# Designing a minibinder against the putative N-acetyltransferase YjcF

The target was the putative N-acetyltransferase YjcF from Lentilactobacillus.

Target sequence: MKLIVESSKPARAAAAYIRMSVFVLERGIAFTDEFDDKDSDSMVYAVLFDGKLPAATCRFETYDKHTLKIGRVATLKESRGHGYGRKVVSALEEKAKKMGFTHSLIHSEMDAINFYKRLGYEITSDVFYEDGVPCVVVEKDL

Starting binder sequence: SEFKKLIKELKKKIKKVGSKENKEAKKFFENFLDELEEEDDDDDDDEIAVVAQMLEEKMLAFLRKNKEKRKKKKKKKKK

Structure prediction before any mutation:
Amino acid sequence: MKLIVESSKPARAAAAYIRMSVFVLERGIAFTDEFDDKDSDSMVYAVLFDGKLPAATCRFETYDKHTLKIGRVATLKESRGHGYGRKVVSALEEKAKKMGFTHSLIHSEMDAINFYKRLGYEITSDVFYEDGVPCVVVEKDL
Amino acid sequence: SEFKKLIKELKKKIKKVGSKENKEAKKFFENFLDELEEEDDDDDDDEIAVVAQMLEEKMLAFLRKNKEKRKKKKKKKKK
């Protein structure tokens, strides 16, 4: 098992593969809504490889100078149930802490709230809709 | 390198898919493949070649699926 937190070509390609599989093909999110202008050659992704398979990813977004926003959290369907989503989220948190970030924020879908609560996040908003999916903001101190 | 050869073959496959209904997605994917093809001494890696092949398969499936959906919409509107 290999976990990277980088803007390298392998990280960008692996993140694209996972997000294409999960968000575009499995969930039917429009291609042009899923891949946006934040997906640049300087964007940082956490990617977990299970052998040669890129299995889970998330994207390092900046909410403000001291607040990480974790976006595009995805685990391949066949790779779920192994704690890979937790591992990529924790890897971004550790990267952000080393960079001086003190806070983390996620737009969580309703069915993922317990996953983030087990990682120490708390709900801080009312329900809102994003791409037709009900979400809440979850936050934690790093 | 084998990685650059793979990228060139992927670009050829994308060009063969029907163009008008998928223009934005094709352009995005072609640009992404161009970024992966650029030489970088630190990126000559068998892992990126495997992932690029996996991504090609997913993208072609998306382009075919989207083309089929648009054909169905055109038939429905012509009634």

All structures, and all judgments of whether binding rose, fell or held, were computed rather than measured.

## Helix 2 and its neighbors

The first candidate, L36A+E39K, was predicted to diminish binding. Binder Leu36 had rested against target Lys9 and Ala13, while Glu39 grazed that lysine. The candidate could not be placed reliably, so lost hydrophobic bulk and added charge repulsion were only possible explanations.

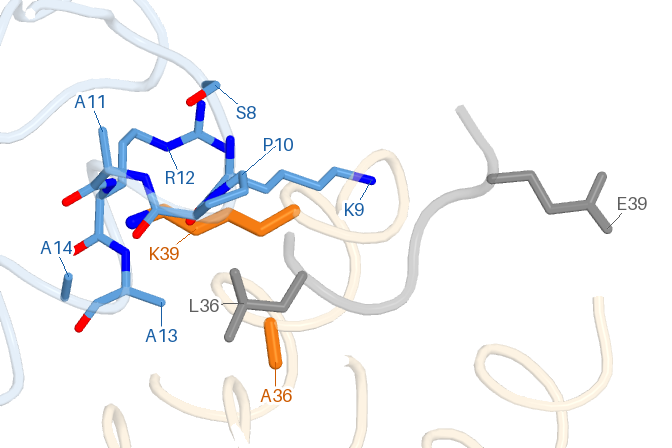
L36A+E39K overlaid on the earlier pose near target Lys9, Arg12 and Ala13, with old side chains gray, new ones orange and target residues blue. Each close-up shows one of several predicted models, with close polar atoms joined by dashes; some don't hold up in repeat predictions, and the text doesn't count them.

E35Y+E39A+F62M was also a poorer predicted binder. Binder Glu35 had made a backbone hydrogen bond with target Lys9, and Phe62 had covered target Met20, Val24, Leu25 and Phe31. With no dependable pose, the individual mutations could not be assessed.

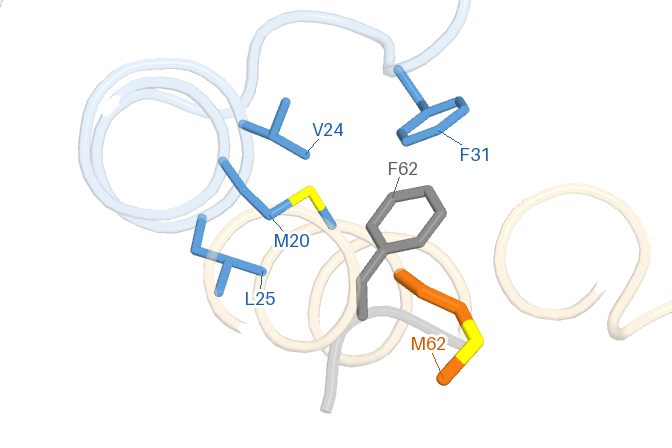
F62M overlaid on the earlier pose beside target Met20, Val24, Leu25 and Phe31.

With F28W+E35S, computed binding went up sharply. Binder Trp28 kept the phenylalanine's partners, target Phe31 and Phe35, and its larger ring plausibly covered that aromatic patch better. Ser35 gave up the backbone hydrogen bond and only brushed target Lys9, Arg12 and Asp41, while binder Leu55 reached target Met20. Neither mutation could be credited alone, and both entered the working design.

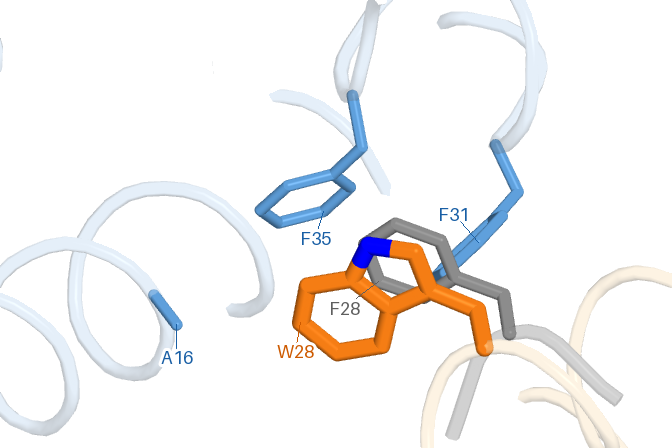
F28W with target Ala16, Phe31 and Phe35.

## Helix 3 and the flanking contacts

E47R was predicted to be harmful. Binder Glu47 had formed a salt bridge with target Lys2. Arginine touched target Lys2 and Phe49 but brought two positive charges together, a likely penalty. Binder Leu55, Lys58 and Met59 also lost contact with target Met20, although Phe29 gained it.

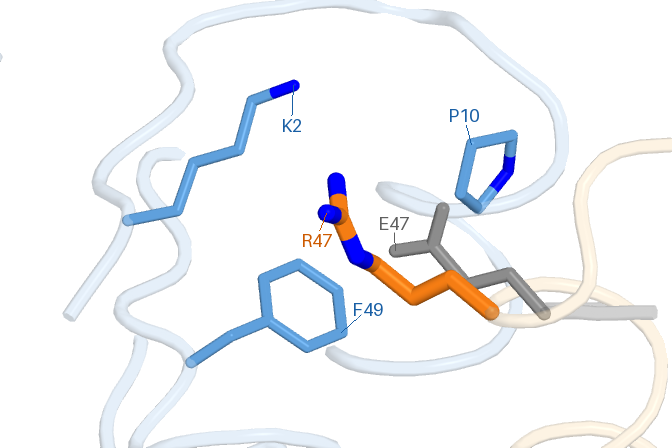
E47R with target Lys2, Pro10 and Phe49.

The predicted effect of E24R+D44N+L55T was negative. Binder positions 24 and 44 kept their respective partners, target Thr32 and Pro10. Leu55, however, had nestled among target Ala16, Tyr17 and Met20, whereas the smaller, polar threonine only skimmed Ala13 and Tyr17. Lost hydrophobic packing was the likeliest cause, though it was not tested alone.

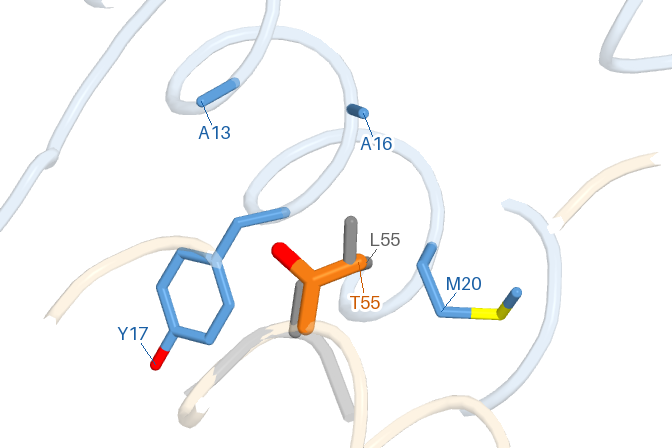
L55T with target Ala13, Ala16, Tyr17 and Met20.

E24K+E38F was predicted to diminish binding greatly. Binder Glu24 had lain against target Thr32, and Glu38 had no lasting partner on the target. No trustworthy pose emerged, and those earlier contacts did not explain so large a drop.

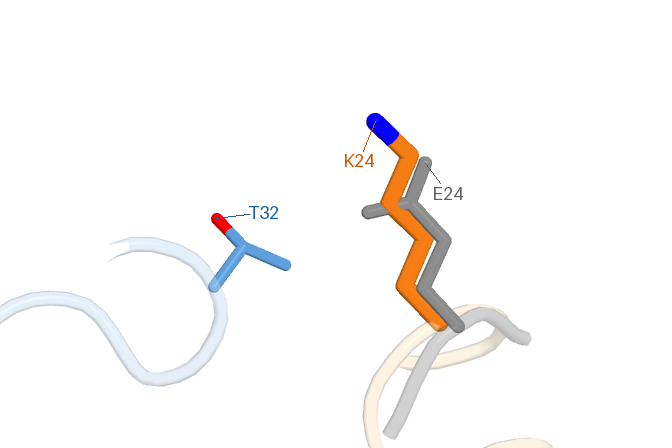
E24K beside target Thr32.

Computed binding also went down steeply with L36N+E37L. Binder Leu36 had leaned on target Lys9, while Glu37 made no consistent target contact. Swapping nonpolar and polar character at these neighbors may have disrupted the binding face of helix 2, but the new pose was too uncertain to tell.

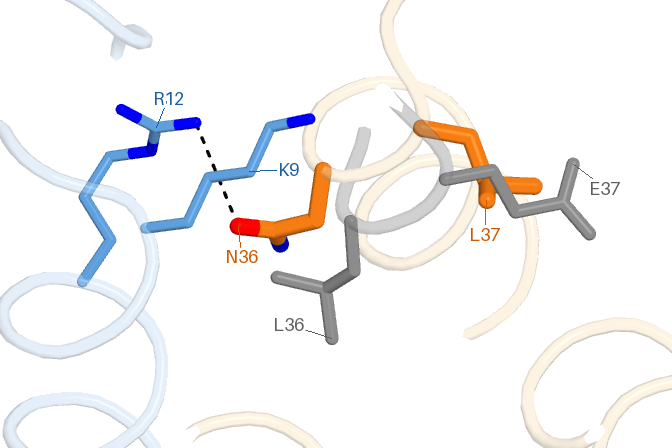
L36N+E37L near target Lys9 and Arg12.

M59L gave a poorer predicted binder. Binder Met59 had reached both target Met20 and Phe31, while leucine kept only a glancing contact with Met20. Both side chains are hydrophobic, so the difference probably lay in methionine's length and flexibility.

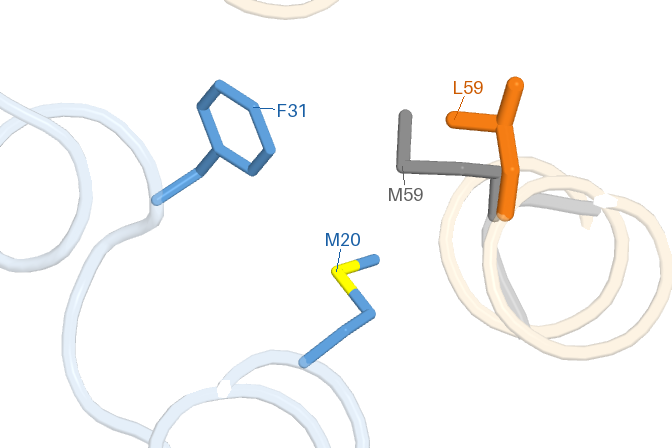
M59L with target Met20 and Phe31.

## The loop and the adjoining helical faces

D41S was predicted to be helpful and joined the working design. This binder loop position made only slight contact with target Lys9 before and after, so the contacts did not explain the gain. Removing a charge from a very acidic loop might have eased repulsion within the binder.

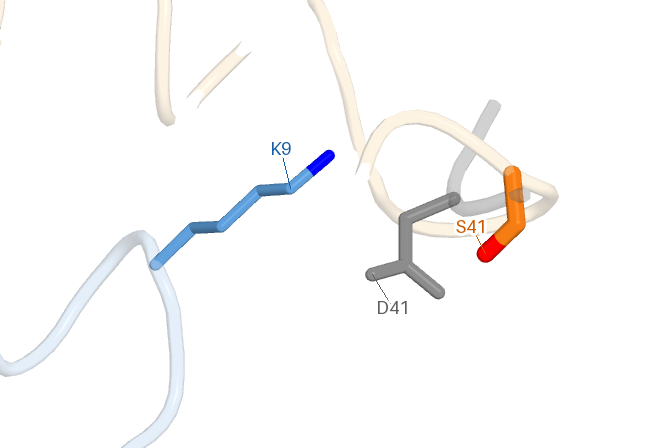
D41S beside target Lys9.

E47L+I48L+F62I was predicted to boost binding. Binder Leu47 traded the salt bridge for packing against target Lys2, Phe49 and Lys52. Taken with E47R, this suggested that the site accepted a nonpolar group more readily than a positive one. Leu48 retained target Lys9 and Pro10, and Ile62 retained the phenylalanine's hydrophobic partners. Binder Phe29 gained target Met20 and Phe31, while Met59 lost the latter. All three mutations were carried forward, their separate contributions unknown.

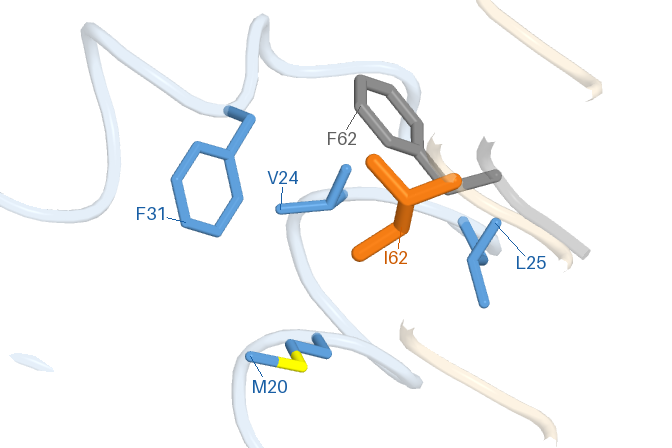
F62I with target Met20, Val24, Leu25 and Phe31.

For E39D+M54L, the predicted effect was positive. Binder Glu39 had simply rested against target Lys9; the shorter aspartate added a backbone hydrogen bond there and a salt bridge with target Arg12. Leu54 kept methionine's contacts with target Tyr17 and Pro54. Either the new polar contacts or leucine's fit could have helped, and both mutations entered the working design.

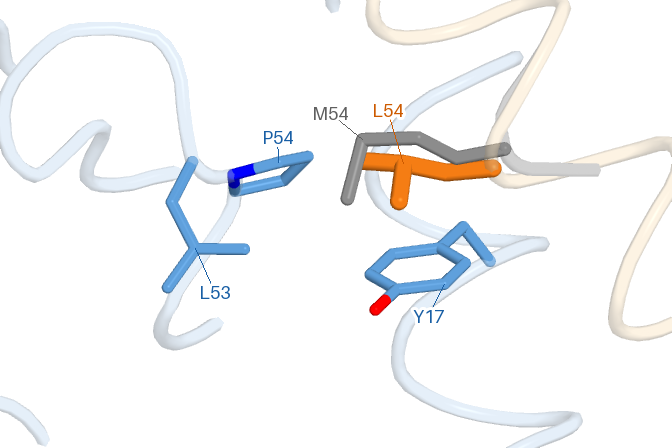
M54L with target Tyr17, Leu53 and Pro54.

V51Q was predicted to be harmful. Binder Val51 had sat against target Ala13. Glutamine kept that contact and hydrogen-bonded to the backbone of target Pro10, but neighboring contacts shifted, with binder Leu36 losing target Arg12 and Phe29 losing target Phe31. The new bond apparently did not repay the cost of fitting a longer, polar group into a nonpolar site.

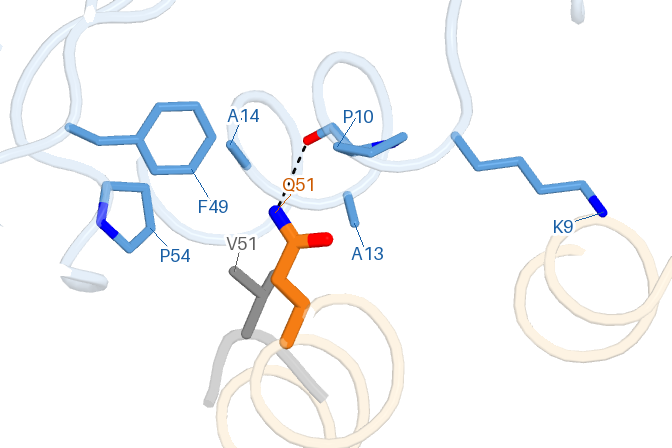
V51Q with target Pro10, Ala13, Ala14, Phe49 and Pro54.

F3E+L36I+L48R was a much poorer predicted binder. Binder positions 3 and 48 both lost target Lys9, and position 36 lost target Arg12. Binder Asp39 also lost its contacts with both residues. Arg48 may have been repelled by this positive patch, though any of the three mutations could have contributed.

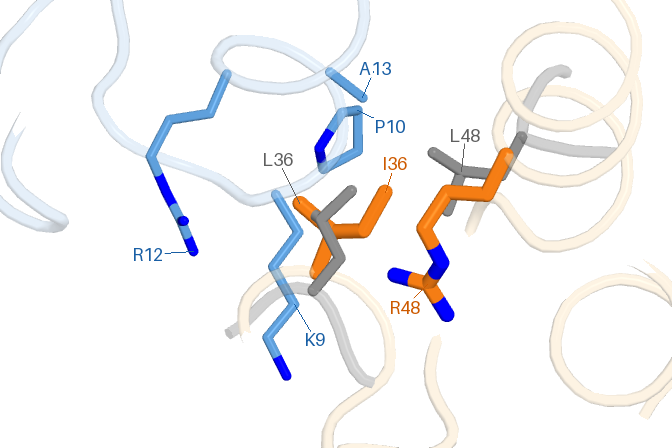
L36I+L48R with target Lys9, Pro10, Arg12 and Ala13.

## The rim and the patch around target Ala13

E24K alone was predicted to be harmless, with no clear gain, and was not kept. Binder Lys24 lay against target Thr32 as glutamate had, suggesting that charge mattered little there. This pointed to E38F in the earlier pairing, although the working design had since changed.

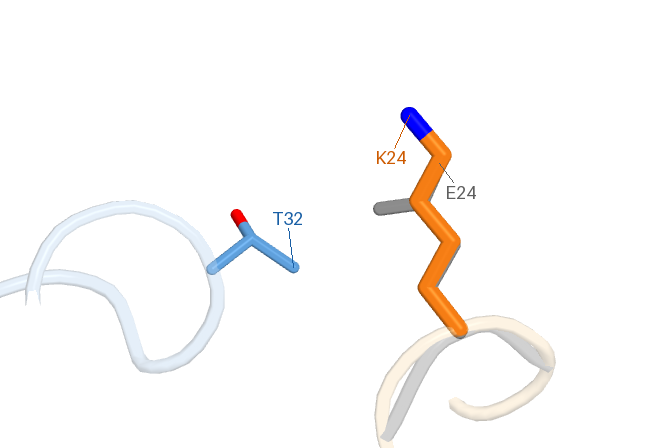
E24K next to target Thr32.

With N22T+V51Q, computed binding went down. Binder position 22 had no regular target contact in either form. Gln51 again bonded to the backbone of target Pro10, while binder Leu36 lost target Ala13 and Leu55 lost target Ala16, consistent with glutamine disturbing nearby packing.

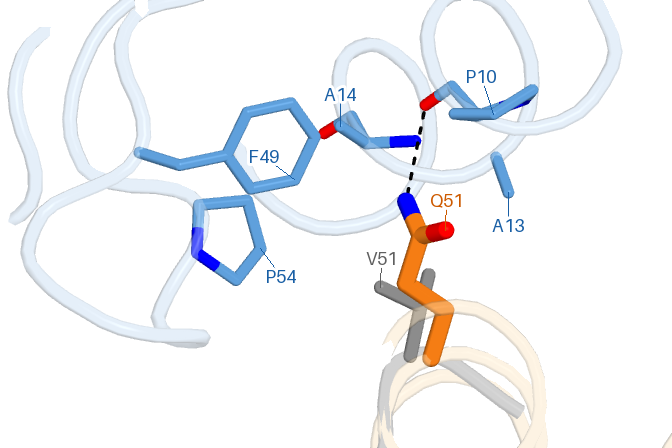
V51Q among target Pro10, Ala13, Ala14, Phe49 and Pro54.

D46E+V51Q was predicted to diminish binding. Binder Asp46 had only grazed target Lys52, and the longer glutamate reached it to form a salt bridge. Gln51 made its Pro10 hydrogen bond, and the surrounding contacts shifted as with V51Q alone. Any benefit from the salt bridge was apparently too small to compensate.

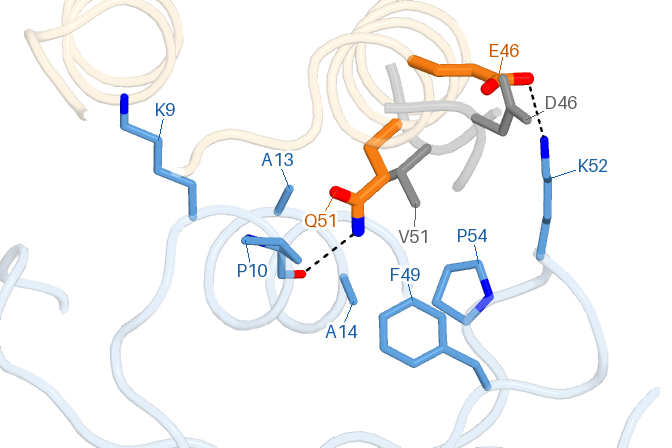
D46E+V51Q with target Pro10, Ala13, Phe49 and Lys52.

The predicted effect of V51Q+K69Q was negative. Binder position 69 had no persistent target contact before or after. Gln51 bonded to target Pro10 as before, while binder Phe29 lost target Met20 and Phe31, again implicating the glutamine.

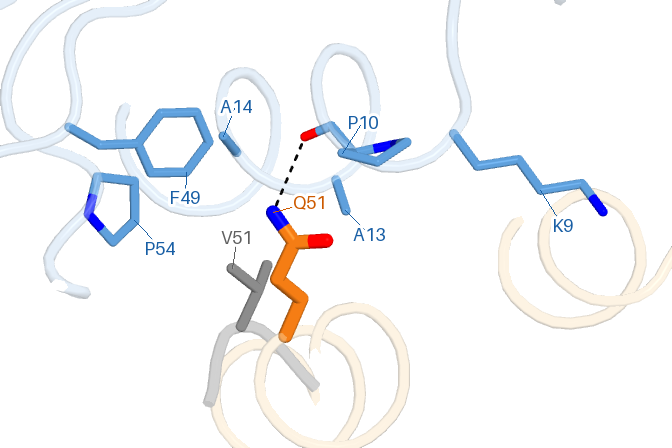
V51Q near target Lys9, Pro10, Ala13 and Phe49.

D39G left computed binding about the same and was not adopted. Binder Gly39 kept the backbone hydrogen bond with target Lys9 but lost the packing there and the salt bridge with target Arg12. Binder Leu36 and Glu38 gained backbone bonds with that lysine, perhaps compensating. The salt bridge therefore appeared dispensable.

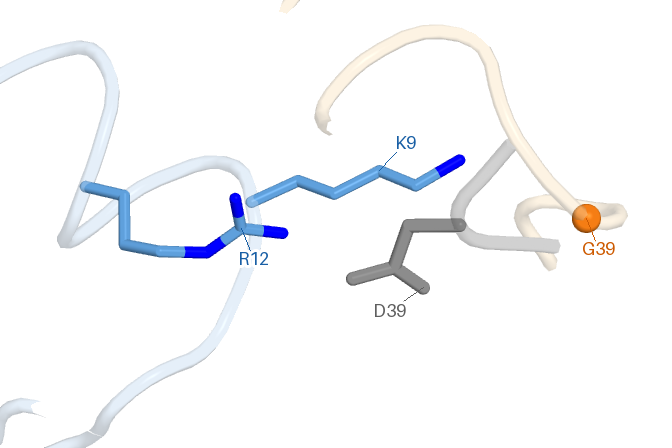
D39G with target Lys9 and Arg12.

## The interface as a whole

The best design carried F28W+E35S+E39D+D41S+E47L+I48L+M54L+F62I. It was a far better predicted binder than the starting design, and its interface was modelled with confidence.

Final binder sequence: SEFKKLIKELKKKIKKVGSKENKEAKKWFENFLDSLEEDDSDDDDDLLAVVAQLLEEKMLAILRKNKEKRKKKKKKKKK

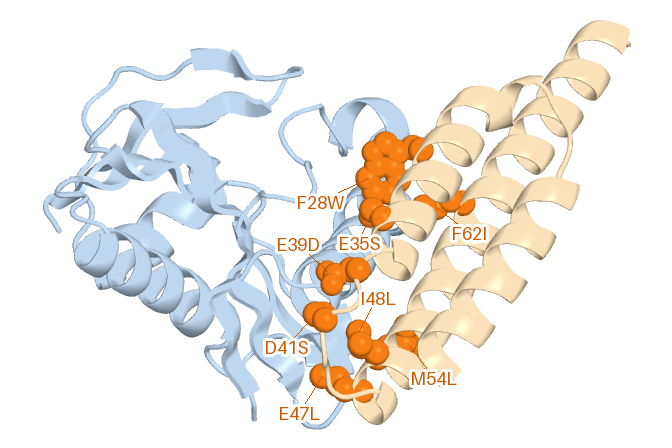
The final complex, with the target pale blue, the binder pale orange and side chains that differ from the start as orange spheres.

The predictions favored a broad hydrophobic face built from binder helices 2 and 3. On helix 2, aromatic Trp28 and Phe29 met target Phe31, Phe32 met target Arg12 and Ala16, and Leu36 spanned target Lys9, Arg12 and Ala13. On helix 3, they favored compact, nonpolar Val51 against target Ala13, leucines at 54 and 55 around target Tyr17, and flexible Met59 at target Met20. Leucines at 47 and 48 suited the surfaces near target Phe49 and Pro10, and Ile62 suited target Met20, Val24 and Leu25. Many of these residues were tested only in combination or never varied.

At the edges, the predictions preferred serine to aspartate at binder position 41, and tolerated either charge at 24 and glycine at 39. They disfavored arginine at 47, glutamine at 51 and leucine at 59. Less certainly, they argued against replacing Leu36, placing a polar residue at 55 or phenylalanine at 38, and adding positive charge near target Lys9. Overall, they favored well-fitted nonpolar packing over an extra hydrogen bond or salt bridge.